# A helical minibinder against a sponge death domain-containing protein

The target was a death domain-containing protein from Amphimedon queenslandica, possibly one domain of it: MATNPEELKRAFDRELNITDFRLVWEKAGVLAGRWDSIGILLGISYKKLYEIESETKTARGCLQKVFDCWLSRNYDYKSHGVPTLRMLCNSIKSNSGGADLALAIEIAKEYAINLTSSGKATTSPVDTSSK

The starting design was a 74-residue minibinder: SFSRADIIAYFAEELQADLDRAAADPDLSEEDYRNLRGFVRSFGEVTKNLPQFRDTVRRFQRQFDEVAAAYEAR

A model of the two together, with the target as the first chain:
């Protein structure tokens, strides 16, 4: 079998940035109603969350701005960690008292495959065969 | 590439670490306790039709029961 647990751990710890926004949003956007809790768990300051709420009319818009802020490292990432798939999945698990593990698994499967299979995943279609 | 079962095995390692930490933590918070309980329950749910995880689920439940007994005795 070609599956390597260390390869999966590396995929979970690969740093994300703003070019990963679409991948993050496609699956995690369903969490819009919990955008403030997600933002807190990702380390976004209360001041920034208040600003987002004050300028934004919808929960989906708020979550979008939370992810933008997170992926742009517009938070204390030295204390909370740089953006990674591990960090996102942990915020999903903790936000719901562990009840959203199924969602975290589906997000992790999608992102770990994309991060592992392409070294070019941020801008190009995945073109390599799955291994 | 990673199957759903591979991802589940990754989260099993995370849950094992959480159980070990909780068993060793005399100051386990109520929030961490509730999150651990939910993680164990959800792990059972996502693996219920995957017999390769049956023994793992049983072990996690036993470990959680020990954590729960210690927590409730505090």
């Amino acid at each position: 079998m070609a599956t390597n647990p260390e390869e999966l751990k590396r995929a979970f710890d690969r740093e994300l940035n703003i070019t990963d926004f679409r991948l993050v949003w496609e699956k995690a956007g369903v969490l819009a109603g919990r955008w403030d809790s997600i933002g807190i768990l990702l380390g976004i300051s209360y001041k920034k969350l208040y600003e987002i709420e004050s300028e934004t009319k919808t929960a989906r818009g708020c979550l979008q701005k939370v992810f933008d802020c997170w992926l742009s490292r517009n938070y204390d990432y030295k204390s909370h960690g740089v953006p990674t798939l591990r960090m996102l999945c942990n915020s999903i698990k903790s936000n719901s008292g562990g009840a959203d593990l199924a969602l975290a698994i589906e997000i992790a499967k999608e992102y770990a495959i994309n991060l592992t299979s392409s070294g070019k995943a941020t801008t190009s279609p995945v073109d390599t065969s799955s291994k | 590439s990673f199957s759903r079962a591979d991802i589940i095995a990754y989260f099993a390692e995370e849950l094992q670490a959480d159980l070990d930490r909780a068993a060793a933590d005399p100051d386990l918070s109520e929030e961490d306790y509730r999150n651990l309980r939910g993680f164990v329950r959800s792990f059972g749910e996502v693996t219920k039709n995957l017999p390769q995880f049956r023994d793992t689920v049983r072990r996690f439940q036993r470990q959680f029961d020990e954590v729960a007994a210690a927590y409730e005795a505090r």

The site on the target combined nonpolar helical residues, including L8, F12, L101 and I105, with the charged side chains of K9, R86, K93, E106 and K109 and a loop containing G97 and G98. The binder met this surface with its N-terminal loop and first two helices.

Every structure and binding effect described here is a computational prediction, not a measurement. Each trial introduced one or more substitutions into the working design, the best found up to that point, and was compared with it.

## Trial 1: R4S/E13K

In the binder's first helix, R4 formed a salt bridge with target E106 and lay against K109, while E13 paired with target K9. When introduced into this binder, R4S/E13K was predicted to impair binding. The variant could not be placed reliably on the target. Serine cannot form a salt bridge, and a lysine at position 13 might repel K9, but the two effects could not be separated. Both substitutions were dropped.

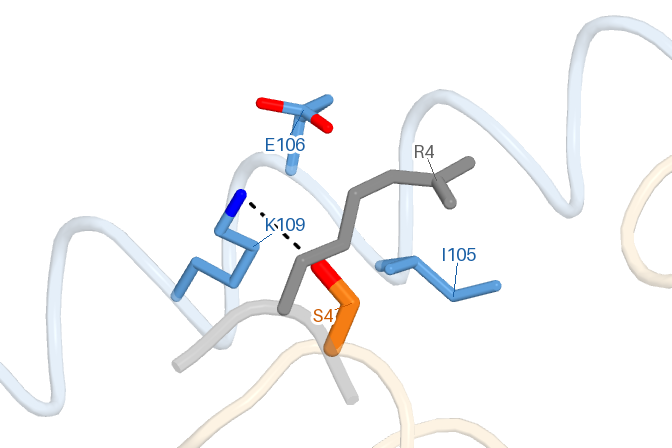
R4S is shown near target I105, E106 and K109, with the old side chain gray, the new one orange and target residues blue, as in all close-ups. These views use one predicted model apiece and draw its polar contacts as dashes; the description keeps to bonds found in a majority of the models.

## Trial 2: I7E

Binder I7, also in the first helix, sat among target L8, I105, A108 and K109. The effect of I7E on predicted binding was strongly detrimental, and no dependable arrangement of the complex emerged. Burying a carboxylate among mostly nonpolar groups means stripping away its water, a cost that the nearby lysine probably could not repay. I7 stayed.

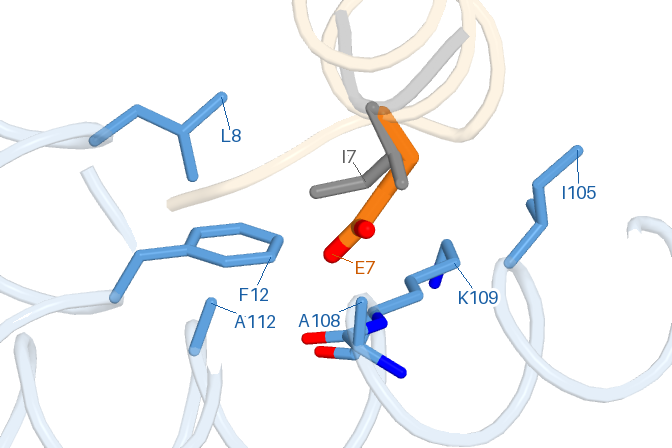
I7E is laid onto the earlier design's pose, among target L8, I105, A108 and K109.

## Trial 3: D6M/V46Y

Binder D6 in the first helix touched target T3, and V46 in the second rested on A102 and I105. In this model, D6M/V46Y appeared to leave the binder worse at binding, with its position on the target uncertain. A tyrosine ring may have been too large for the space that valine filled, although methionine could also have contributed. Neither was kept.

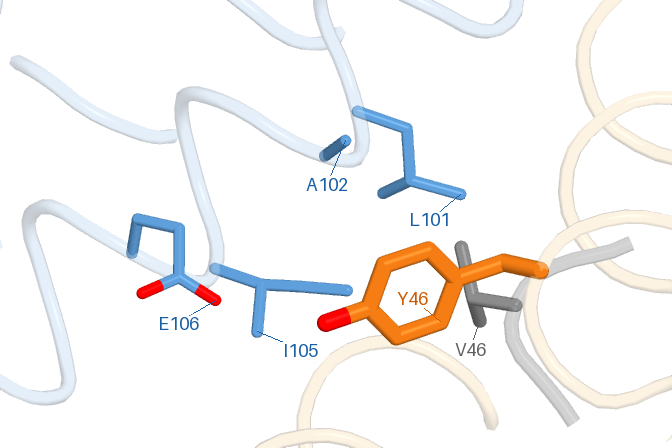
V46Y is shown beside target L101, A102, I105 and E106.

## Trial 4: S1Q/R4E

The binder's terminal S1 had no persistent partner, whereas R4 met target E106 and K109. S1Q/R4E was predicted to be about indistinguishable from the working design. Q1 reached target T116, and E4 formed a salt bridge with K109. Binder F2 gained contact with target A11, while I8 lost I105. With oppositely charged neighbors on the target, position 4 may simply have exchanged one partner for the other. The starting design remained in place.

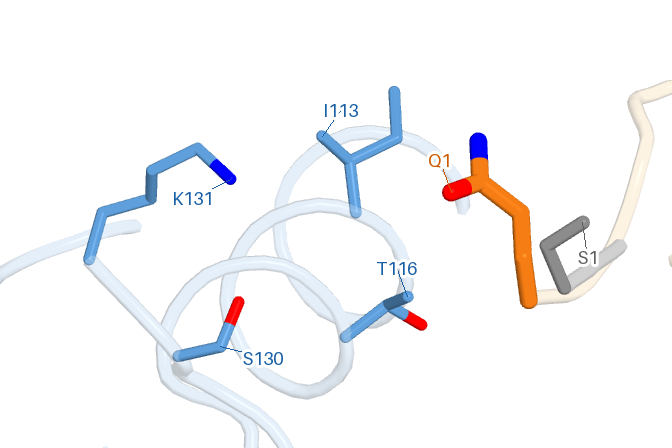
S1Q is shown near target I113 and T116.

## Trial 5: Y10K/F39K

Binder Y10 lay against target L8, K9, F12 and R86 and hydrogen-bonded to R86. F39, in the second helix, touched target K93 and L101. Predicted affinity for the Y10K/F39K variant fell sharply, and no reliable complex was obtained. Each substitution removed a broad nonpolar surface and brought a positive charge toward basic target residues, so either could have been responsible. The pair was discarded.

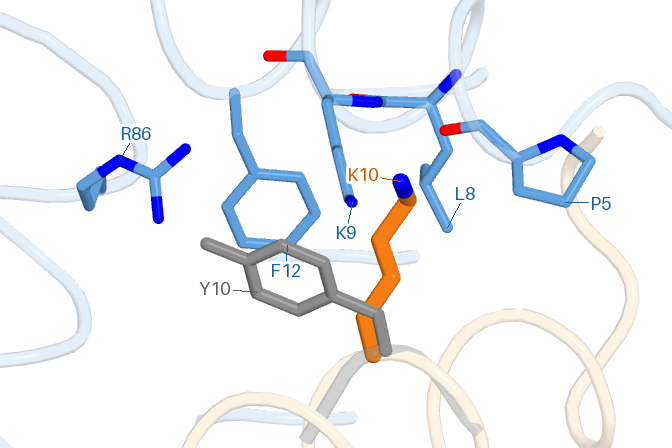
Y10K is laid onto the earlier design's pose, near target L8, K9, F12 and R86.

## Trial 6: N35L

N35, in the binder's second helix, only grazed target S94, G97 and G98. When introduced into this binder, N35L improved predicted binding. Leucine settled against S94 and G97, and binder F39 shifted its contact from target L101 to G98. Glycines leave the backbone accessible, and a nonpolar side chain can probably cover such a patch more cheaply than an amide, which must give up hydrogen bonds to water. The N35L variant became the working design.

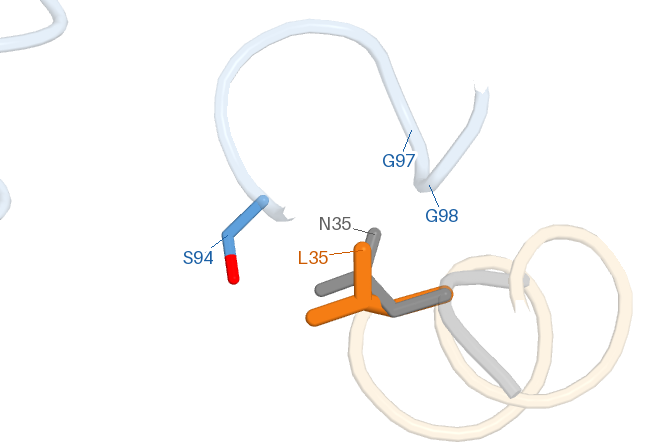
N35L is shown against target S94, G97 and G98.

## Trial 7: Y10W/E14D

Two residues of the binder's first helix engaged target R86: Y10, which also touched L8 and F12, through a hydrogen bond, and E14 through a salt bridge. The effect of Y10W/E14D on modelled binding was detrimental. Tryptophan kept the packing but lost the hydrogen bond, the shorter aspartate paired with target K93 instead, and binder F39 picked up target S94. R86 thus lost both polar partners, a plausible reason for the decline. Neither substitution was retained.

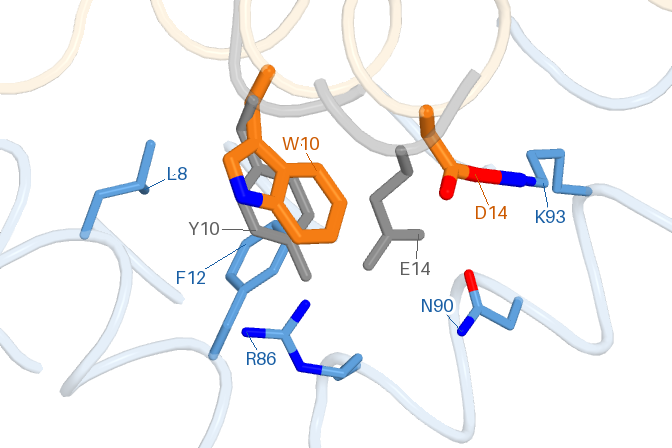
Y10W and E14D are shown with target L8, F12, R86 and K93.

## Trial 8: I7E

I7E was next made in the design carrying L35, where I7 still touched target L8, I105, A108 and K109. In this model, it appeared to leave the binder far worse at binding. Once more the complex had no trustworthy geometry, consistent with a largely nonpolar pocket that accepted charge poorly. Isoleucine was retained.

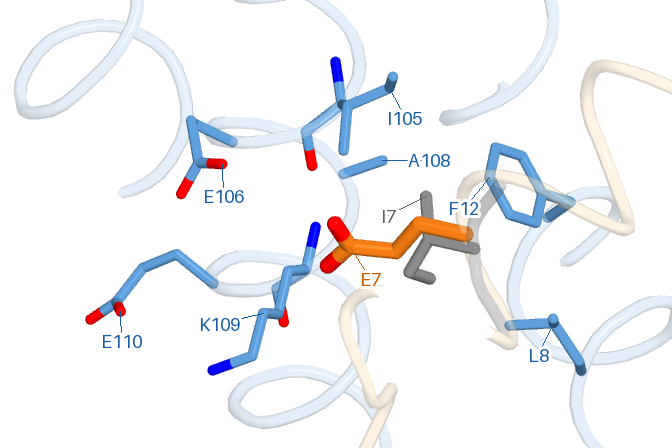
I7E is laid onto the earlier design's pose, with target L8, I105, A108 and K109 around it.

## Trial 9: R4E

In the working design, binder R4 lay against target K109 but no longer bridged to E106. R4E alone was predicted to bind about as tightly as that design. Glutamate kept the contact with K109 and added a salt bridge to it, and binder D6 gained a hydrogen bond to target T3. E4 also came close to the like-charged E106, so attraction and repulsion may have canceled. The working design was unchanged.

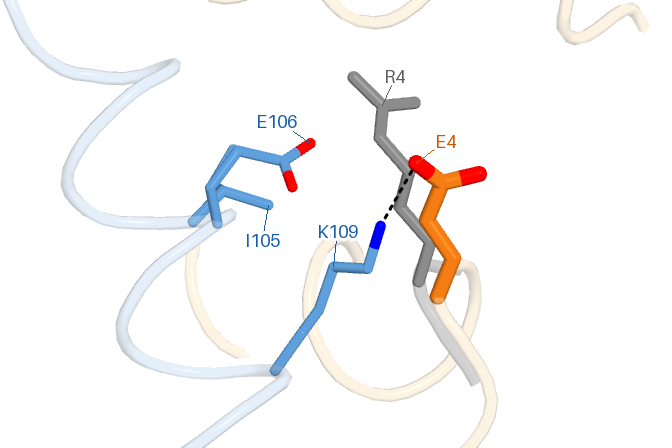
R4E is shown near target I105, E106 and K109.

## Trial 10: E72L

E72, in the binder's third helix, made no lasting contact with the target. Predicted affinity for the E72L variant went down. Leucine found no steady partner either, although the binder adopted a different pose. Local contacts did not explain the result, and E72 stayed.

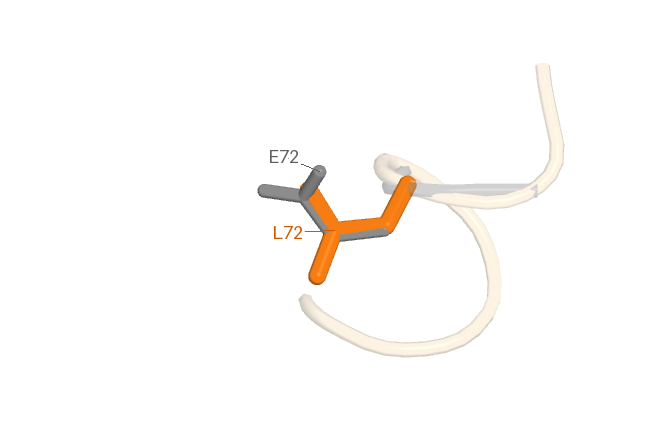
E72L is shown with the old binder laid onto the new pose and no target residue close enough to draw.

## Trial 11: R4E/F39L

Binder R4 touched target K109, and F39 lay across target K93 and G98. When introduced together into this binder, R4E/F39L greatly improved predicted binding. E4 again bridged to K109 while lying near E106, and L39 kept the same partners as phenylalanine. Because R4E alone had been neutral in this same design, F39L probably supplied the gain, though it may have depended on the pairing. The smaller, more flexible leucine may have fitted better, but the contacts did not reveal why. Both substitutions joined the working design.

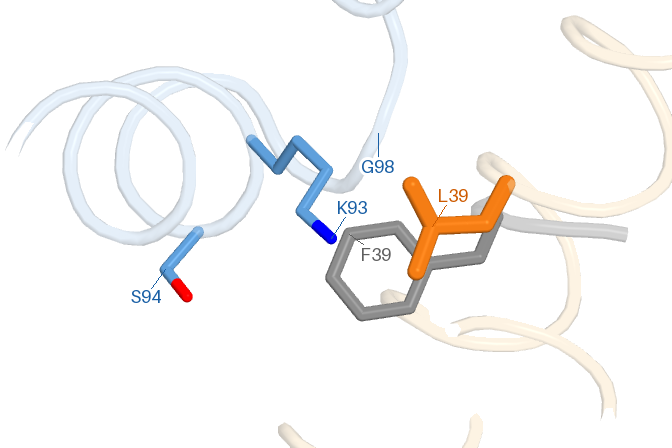
F39L is shown beside target K93, S94 and G98.

## Trial 12: E14T

Binder E14 still formed its salt bridge with target R86. The effect of E14T on computed binding was severely detrimental. Threonine, short and uncharged, lost the bridge and only brushed target K93. Considered alongside the earlier variant containing aspartate, this suggested that reaching R86 called for both the charge and the length of glutamate. E14 was kept.

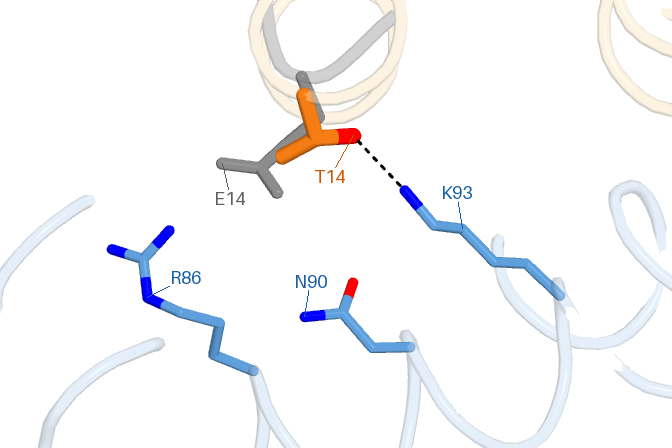
E14T is shown near target R86, N90 and K93.

## Trial 13: F2Y/D6N

F2, in the binder's N-terminal loop, rested on target E7 and L8, while D6 lightly touched target A2, T3 and L8. In this model, F2Y/D6N appeared to leave the binder much worse at binding. Y2 moved to target I113, N6 hydrogen-bonded to the backbone of T3, and binder Y10 lost contact with L8. Reduced coverage of L8 may have been costly, but neither substitution could be singled out. Both were set aside.

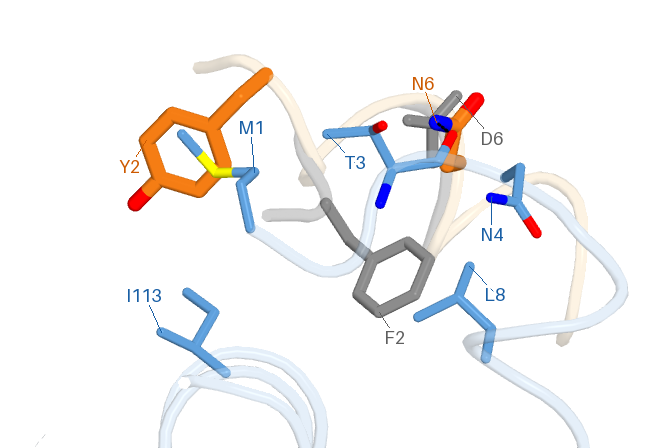
F2Y and D6N are shown near target T3, L8 and I113, with the old binder laid onto the new pose.

## Trial 14: Y10W

Binder Y10 touched target L8, F12 and R86 and hydrogen-bonded to R86. With Y10W alone, binding was predicted to be far looser than in the working design. Tryptophan touched the same residues, but the hydrogen bond disappeared. This suggested that an aromatic surface was not enough and that the tyrosine hydroxyl mattered, although the bulkier ring may also have fitted less well. Y10 remained.

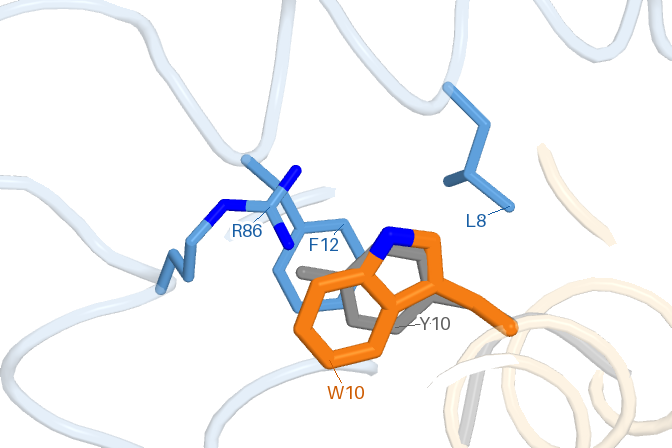
Y10W is shown against target L8, F12 and R86.

## Trial 15: E31T

E31, in the binder's second helix, had no consistent partner on the target. Predicted affinity for the E31T variant went up. Threonine made no stable contact either, but the interface shifted elsewhere. The backbone of binder S1 hydrogen-bonded to target T3, and F2 also touched T3. Binder Y10 traded packing against R86 for K9 while keeping its hydrogen bond, and F11 lost target K93. The benefit was presumably indirect, with no evident mechanism. E31T was carried forward.

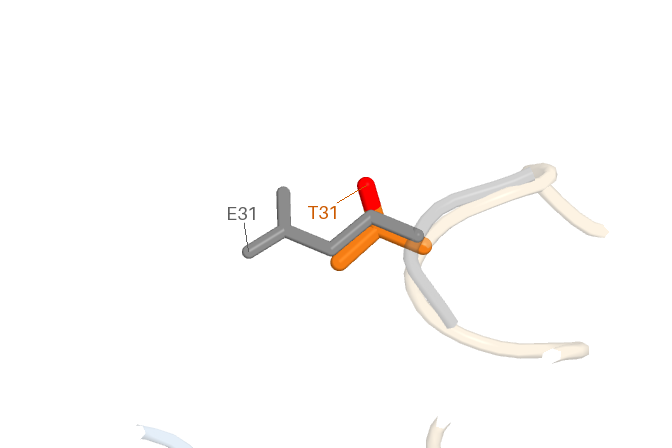
E31T is shown with no target residue close enough to draw.

## Trial 16: L35R

Binder L35 covered target S94 and G97. When introduced into this binder, L35R was predicted to impair binding severely. Arginine touched S94 but lost G97. Its charged tip was probably ill suited to covering the glycine loop, and it may also have been repelled by target K93 nearby. Leucine stayed.

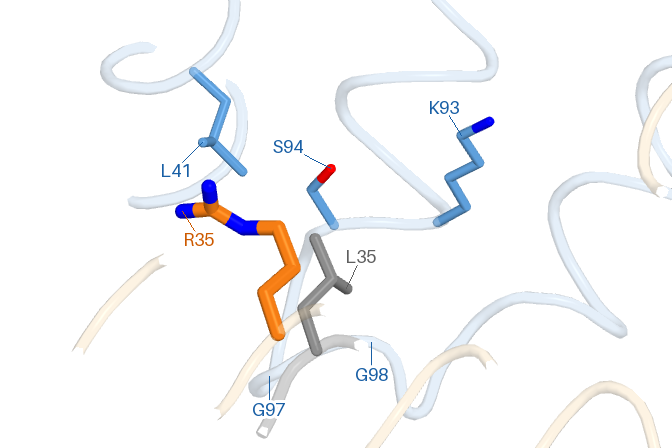
L35R is shown near target K93, S94, G97 and G98.

## Trial 17: S42L

S42, in the binder's second helix, hydrogen-bonded to the backbone of target G98 and touched L101. The effect of S42L on predicted binding was highly detrimental, and the variant had no well-defined position on the target. Leucine cannot supply that hydrogen bond, and it probably needed more room than the close approach to the loop allowed. S42 was retained.

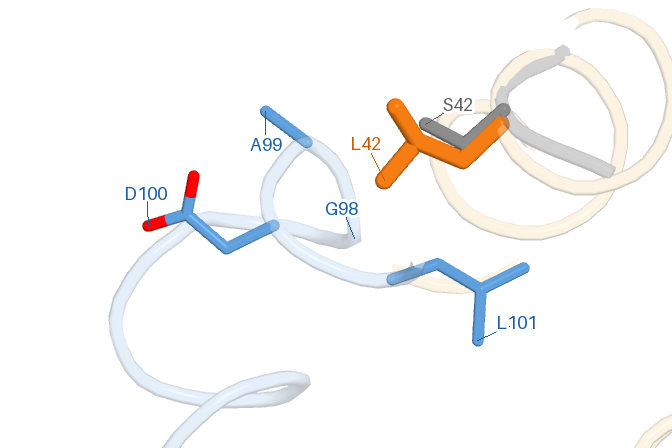
S42L is laid onto the earlier design's pose, beside target G98, A99, D100 and L101.

## Trial 18: F11L

F11, in the binder's first helix, occupied a pocket lined by target F12, C89, L101, A104, I105 and A108. In this model, F11L appeared to leave the binder far worse at binding, and no credible complex was found. Although the same exchange had been part of a gain at position 39, leucine here probably left the pocket underfilled and gave up aromatic contact with F12. Phenylalanine was kept.

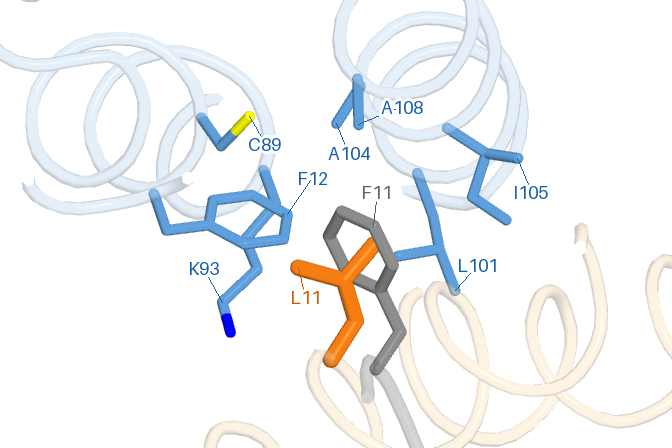
F11L is shown among target F12, C89, L101, A104, I105 and A108.

## Trial 19: L35V

Binder L35 lay against target S94 and G97. L35V was predicted to bind more loosely than the working design. Valine kept both partners, binder F11 and L39 gained target K93 and L101 respectively, and S1 lost its backbone hydrogen bond to T3. The shorter side chain may have covered the patch less fully, and valine also favors helices less than leucine does. L35 remained.

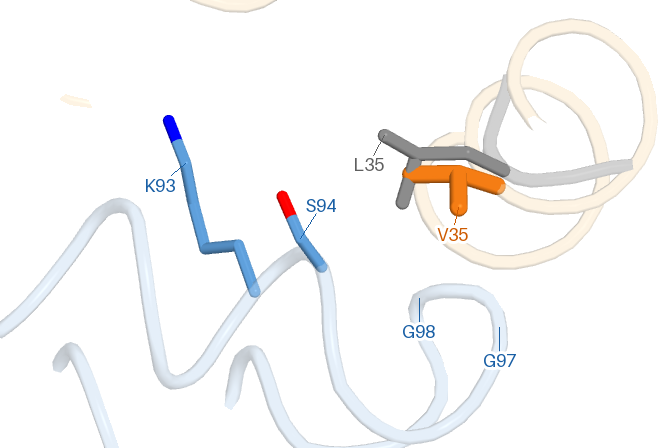
L35V is shown beside target K93, S94, G97 and G98.

## The resulting design

The best design overall carried R4E/E31T/N35L/F39L: SFSEADIIAYFAEELQADLDRAAADPDLSETDYRLLRGLVRSFGEVTKNLPQFRDTVRRFQRQFDEVAAAYEAR

It was predicted to bind far better than the starting design, and its interface was modelled with confidence.

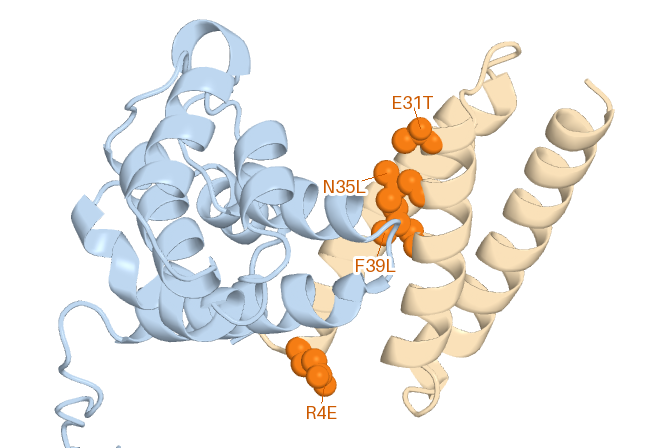
The whole final complex is shown with the target pale blue, the binder pale orange and the side chains that differ from the start as orange spheres.

## What this target wants from a binder

The predictions favored a nonpolar core on the binder's first helix, with isoleucine at position 7 against target L8, A108 and K109, and phenylalanine at 11 in the pocket between F12 and I105. Beside it, they favored tyrosine at 10 and glutamate at 14, both able to make polar contact with target R86. Binder F2, I8, F43 and V46 extended the nonpolar surface, but none was tested alone.

On the second helix, the predictions favored leucines at 35 and 39 over the target's S94 and G97 and its K93 and G98, respectively, and a small hydrogen-bonding serine at 42 against the G98 backbone. Position 4 accepted either charge, while threonine at 31 helped without steadily touching the target.

The changes to avoid, on these predictions, were a buried negative charge at 7, a smaller side chain at 11, arginine or valine at 35, bulk at 42, and the loss of either polar partner of R86. Lysines placed together at 10 and 39, facing the target's own basic residues, were also strongly disfavored.